# Side-chain swaps in a minibinder against a DUF1036 domain-containing protein

The target is a DUF1036 domain-containing protein from Actinomycetes.

Target sequence: MGLYFQNSTSGTVWVAYAYSNSDCSSEGDPWSKKGWFQVAPSTEVKVRSGPVNGAKYFFFAENQDRSRSWSGEFTTQLPDRAFDWCWTTGSSDSRLLGMRKIIAPVTSIDHTINLT

Starting binder sequence: GSQQDDPNDPNNDANAGDNDGAAVTEEARQRRRERRQRIRQNPAARRMIRALRRGRRRGLRRIARELGLEELDDDEIMLKLLSA

All structures and binding effects described here are computed predictions, not measurements.

## Binder helix 4 and the preceding loop

The first trial, Leu79Trp, gives much poorer predicted binding than its parent, the starting design. Binder Leu79 lies in helix 4, against the target's Trp31, Phe58 and Trp87. With tryptophan there, the binder cannot be placed reliably, so its new contacts are unknown. The indole may be too bulky for a site already lined with rings. Leucine stays.

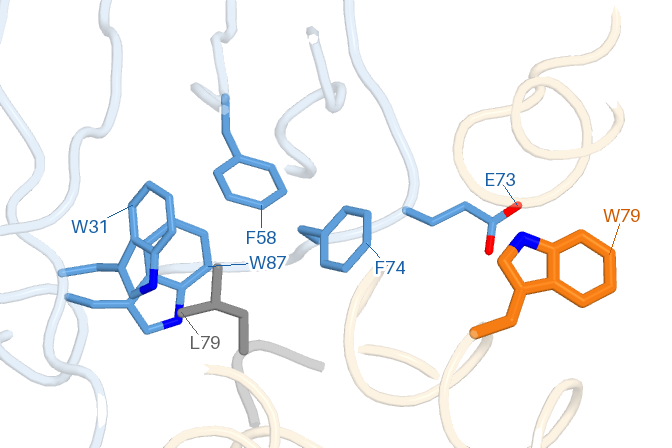
Leu79Trp overlaid on the parent's pose near target Trp31, Phe58 and Trp87, with the old side chain gray, the new one orange and target residues blue. These views use one predicted model apiece and draw its polar contacts as dashes; the description keeps to bonds found in a majority of the models.

According to the model, Leu79Tyr likely diminishes binding. Leucine's hydrophobic contacts with the three target aromatics again give way to an uncertain binding position. A flat, rigid ring probably fits this site less well than a compact, branched side chain, and the swap is dropped.

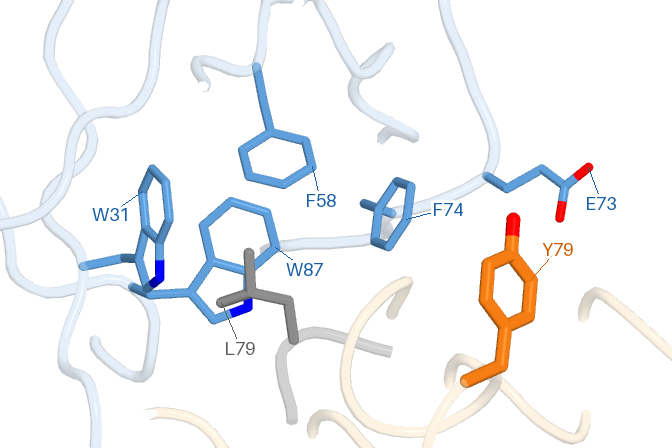
Leu79Tyr overlaid on the parent's pose, with target Trp31, Phe58 and Trp87.

Compared with the parent, Asp73Phe/Met78Ala produces looser predicted binding. Binder Asp73, in the loop before helix 4, forms a salt bridge with target Lys56, while binder Met78 rests against target Asp29. Phenylalanine cannot pair with a charge, and alanine has little reach. The variant yields no dependable structure of the complex, and either swap could be responsible. Neither is kept.

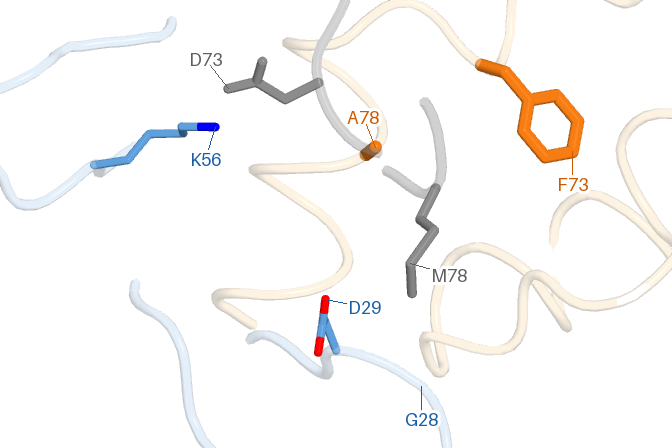
Asp73Phe/Met78Ala overlaid on the parent's pose, with target Gly28, Asp29 and Lys56.

The predicted result of Glu76Lys is far poorer binding. Binder Glu76, in helix 4, lies against target Phe74 and forms salt bridges with both target Lys56 and Lys101. Lysine at this position leaves the binder's placement unresolved. The likely cause is that the swap removes two charge pairs and brings a positive charge to an already positive patch. Glutamate is retained.

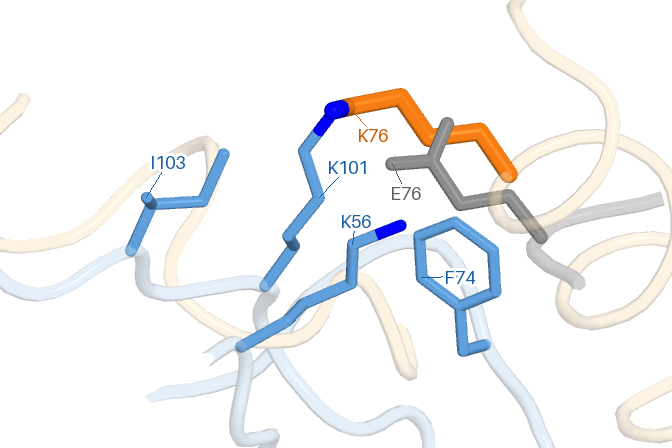
Glu76Lys overlaid on the parent's pose, with target Lys56, Phe74 and Lys101.

## Binder helix 1 and the N-terminal loop

In the model, Arg40Lys likely has no effect on binding. Binder Arg40, in helix 1, only grazes target Leu96, and lysine makes no persistent contact with the target. A conservative change at the margin of the interface appears to matter little, and the parent is unchanged.

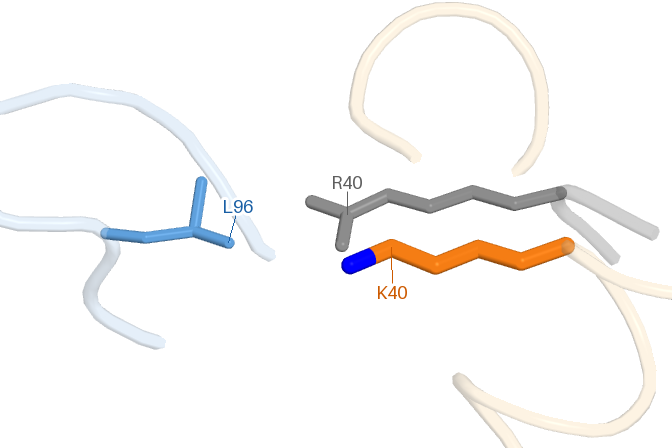
Arg40Lys beside target Leu96.

Relative to the parent, Ala22Asp/Val24Asp produces much tighter predicted binding. Both positions lie in the binder's N-terminal loop, where they originally bond through the backbone, Ala22 to target Arg100 and Val24 to target Ser69. Those bonds persist. Binder Asp22 adds a hydrogen bond to target Thr116. Binder Asp24 fits against target Ser69, Trp70 and Ser71, hydrogen bonds to both serines and to the Ser71 backbone, and forms a salt bridge with target Arg100.

Carboxylates suit this cluster of hydroxyl groups and positive charge, which the original nonpolar side chains cannot bond with. Asp24 makes more of the new contacts, but the trial does not separate the two swaps. Both are carried forward in the new parent.

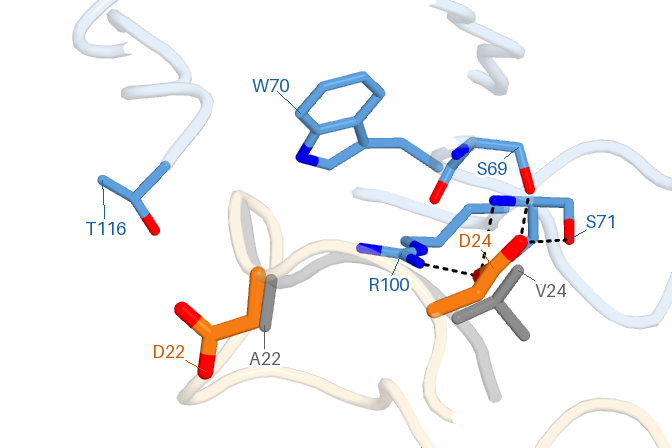
Ala22Asp/Val24Asp with target Ser69, Trp70, Ser71, Arg100 and Thr116.

## Around target Glu73 and Trp87

For Asp13Phe/Leu82Met, the prediction is that binding is unaffected. Binder Asp13, in the N-terminal loop, sits near the like charge of target Glu73, and phenylalanine replaces that pairing with an uncharged contact. In helix 4, binder Met82 touches target Thr88 just as leucine does. Removing an apparent repulsion brings no net benefit in this combination, and neither swap is adopted.

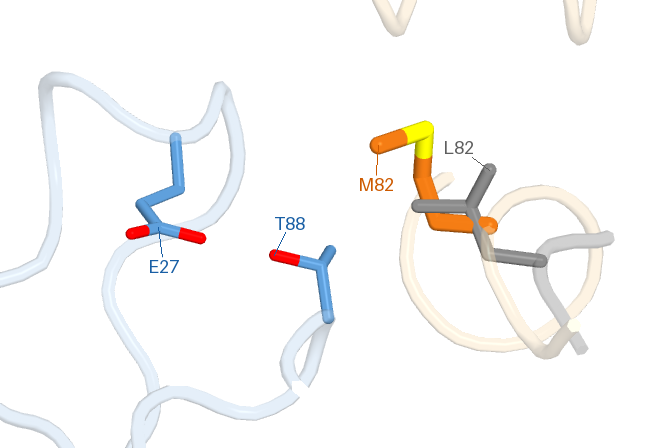
Leu82Met with target Glu27 and Thr88.

The model indicates that Leu79Phe likely weakens binding. In the current parent, binder Leu79 contacts target Asp29, Trp31, Phe58 and Trp87. Phenylalanine keeps all of these and also reaches target Phe74. Elsewhere, binder Lys80 gains close contact with target Glu73, and binder Arg29 loses its hydrogen bond to target Ser69.

The contacts alone do not explain the decline. Since phenylalanine has no polar group, the result suggests that ring size or shape is the difficulty shared by the aromatic swaps here. Leucine remains.

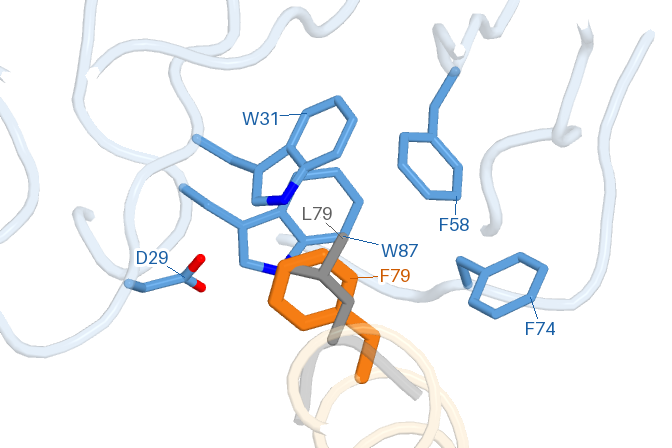
Leu79Phe with target Asp29, Trp31, Phe58, Phe74 and Trp87.

Lys80Ile, set against the parent, produces equivalent predicted binding. Binder Lys80, in helix 4, forms a salt bridge with target Glu73 and lies against target Phe74, and isoleucine preserves only the latter contact. Binder Arg32 gains a hydrogen bond to the target Gly72 backbone, while binder Arg29 loses its bond to target Ser69 and binder Met78 leaves target Asp29. The salt bridge appears dispensable, at least when the nonpolar contact survives. The swap is not kept.

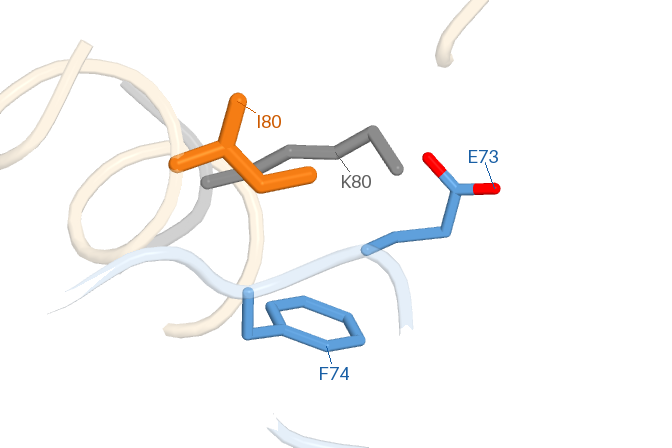
Lys80Ile with target Glu73 and Phe74.

## Target Thr75 and the aromatic patch

The predicted outcome of Arg36Phe is greatly improved binding. In the parent, binder Arg36 extends from helix 1 to target Leu96 and has no salt bridge to the target. Phenylalanine instead rests on target Thr75, and binder Leu79 gains a backbone hydrogen bond to target Trp87.

A ring can cover the nonpolar part of threonine without the cost of partly burying a charge, and it may help seat helix 4. This is an inference, as the contact changes are modest for so large an effect. The variant becomes the parent.

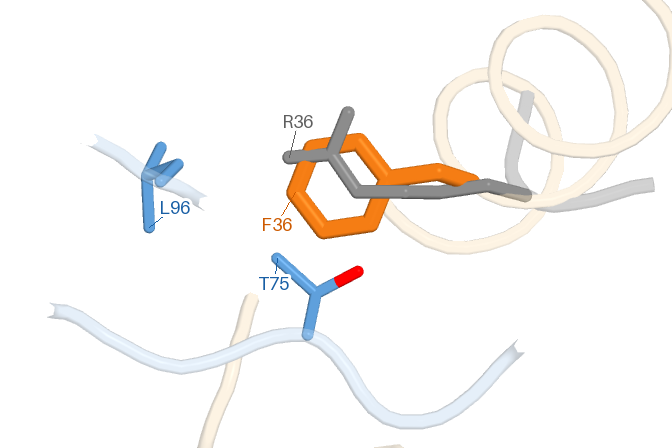
Arg36Phe with target Thr75 and Leu96.

On this new parent, the model suggests that Leu79Tyr sharply diminishes binding. Binder Leu79 contacts target Asp29, Trp31, Phe58 and Trp87, with backbone hydrogen bonds to Asp29 and Trp87. Tyrosine makes a side-chain hydrogen bond to target Asp29 and touches Trp31, Phe74 and Trp87, but loses Phe58 and both backbone bonds. The binder shifts on the target, and its Phe36 comes away from target Thr75. The ring seems to be accommodated only at the expense of other contacts, and the swap is discarded.

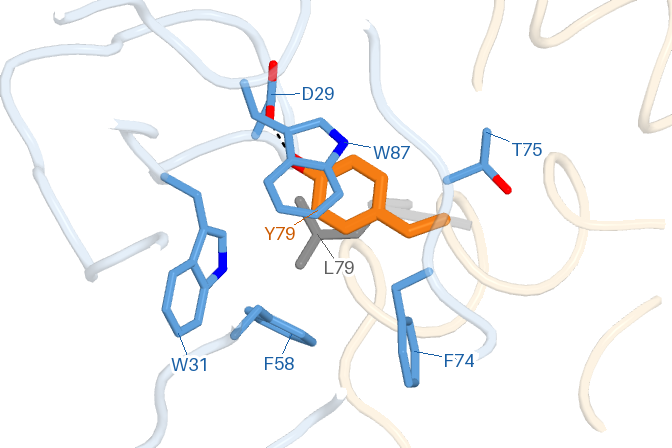
Leu79Tyr with target Asp29, Trp31, Phe58, Phe74, Thr75 and Trp87.

## Target Arg100 and the Ser69–Glu73 segment

Compared with the parent, Asp22Trp gives equivalent predicted binding. This binder loop position loses its side-chain hydrogen bond to target Thr116 but keeps its backbone bond to target Arg100. Tolerance of so different a residue suggests that the backbone matters most here. It also points toward binder Asp24 as the main source of the earlier paired gain, although Val24Asp is not tested alone. Asp22 stays.

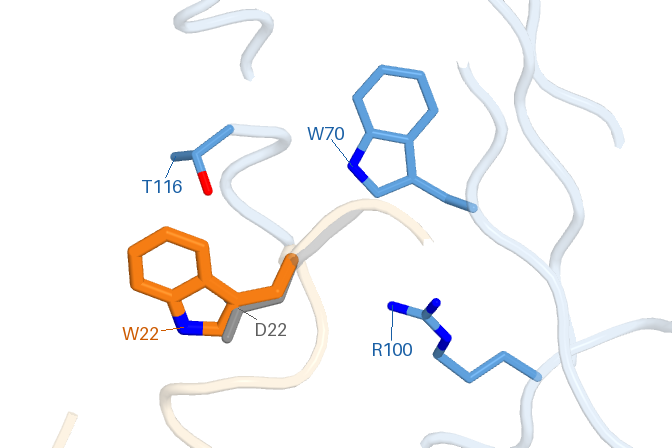
Asp22Trp with target Trp70, Arg100 and Thr116.

With Arg32Gln/Met78Leu, predicted binding is essentially unaffected. In binder helix 1, Gln32 preserves arginine's hydrogen bond to target Ser71 and its contact with Gly72. It gives up contact with target Glu73 but removes a positive charge near target Arg100. Binder Leu78 only skims target Gly28 and Asp29, whereas methionine lies against Asp29. Binder Leu79 also picks up target Phe74, and binder Arg29 loses its bond to target Ser69. These changes may be minor or may cancel, and the parent stands.

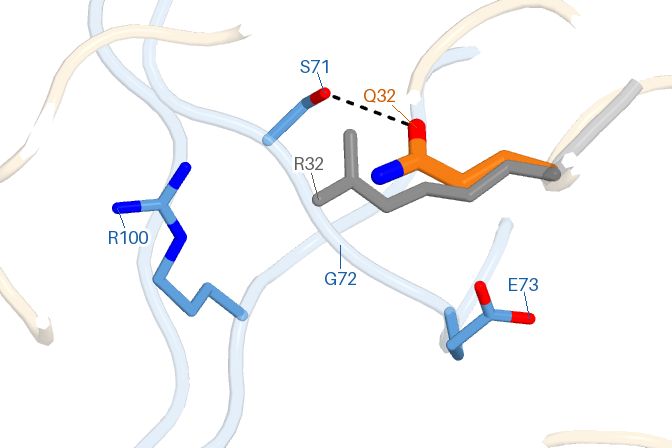
Arg32Gln with target Ser71, Gly72, Glu73 and Arg100.

By the model's account, Arg35Lys likely leaves binding unchanged. Both side chains reach from binder helix 1 to form a salt bridge with target Glu73, so either positive residue appears to serve. Arginine is retained.

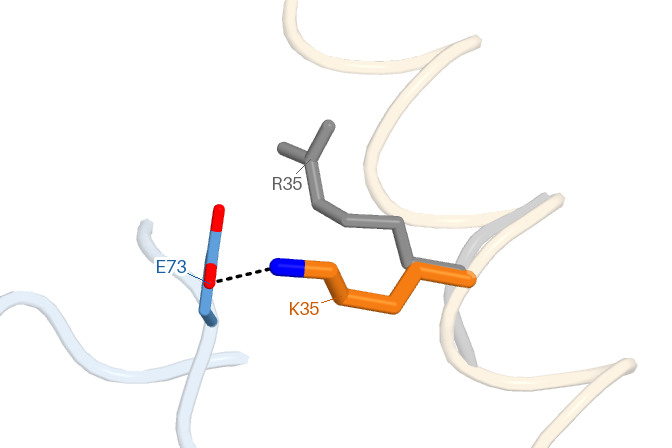
Arg35Lys with target Glu73.

Against the parent, Gly21Glu/Arg35Met produces looser predicted binding. Binder Gly21 makes backbone hydrogen bonds to target Trp70 and Thr116. Glutamate keeps them and adds a backbone bond to target Asn114, a salt bridge with Arg100, and contacts with Phe59, Ile102 and Ile113. The neighboring binder loop residues change partners: Asn19 engages target Thr112 and Asn114, while Asp20 loses target Arg100 and Ile102. Binder Met35 has no lasting target contact, so that position's salt bridge with target Glu73 is gone.

The cost could come from placing a carboxylate among hydrophobic residues, from disturbing the loop, or from the lost charge pair. The two swaps cannot be separated, and neither is kept.

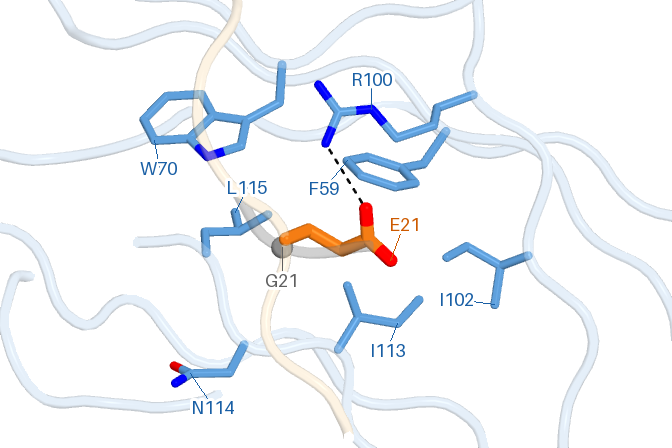
Gly21Glu with target Phe59, Trp70, Arg100, Ile102, Ile113 and Asn114.

## Binder helix 4 at target Thr75

For Ser83Ala, the computed result is no appreciable change in binding. Binder Ser83, in helix 4, touches target Thr75 and hydrogen bonds to its backbone. Alanine keeps the contact without the bond, suggesting that the hydroxyl contributes little. The swap is not adopted.

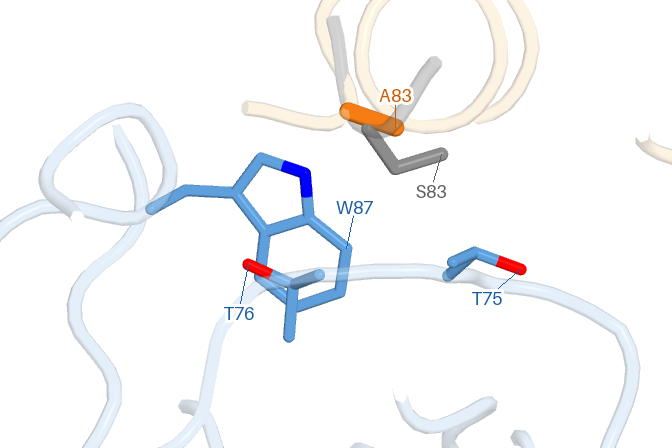
Ser83Ala with target Thr75, Thr76 and Trp87.

## The interface as a whole

The best design carries Ala22Asp/Val24Asp/Arg36Phe. It is predicted to bind far better than the starting design, and its interface is modelled with confidence.

Final binder sequence: GSQQDDPNDPNNDANAGDNDGDADTEEARQRRRERFQRIRQNPAARRMIRALRRGRRRGLRRIARELGLEELDDDEIMLKLLSA

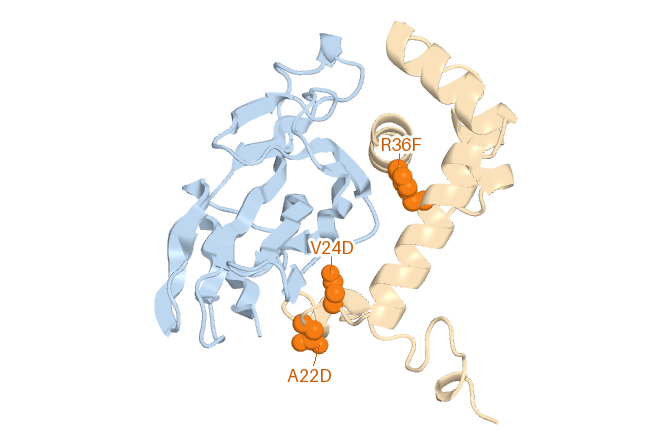
The final complex, with the target pale blue, the binder pale orange and the side chains that differ from the start as orange spheres.

The predictions favor a binder that combines two acidic anchors with well-fitted hydrophobic contacts. Binder Asp24 meets target Ser69, Ser71 and Arg100, supported by backbone bonds from binder positions 20 to 22. Binder Glu76 pairs with target Lys56 and Lys101, and binder Asp73 and Asp75 also engage Lys56. Leucine is favored at binder position 79, against target Trp31, Phe58 and Trp87, and phenylalanine at binder position 36, over target Thr75.

The predictions disfavor aromatic rings at binder position 79 and a positive charge at 76. With less certainty, because the evidence comes from paired swaps, they support keeping binder Gly21, an acid at 73 and a positive residue at 35. Binder positions 22, 40, 80 and 83 tolerate the swaps tried, as do 13 with 82 and 32 with 78. On this target, additional contacts do not by themselves improve predicted binding, and the favored side chains match the local shape and charge.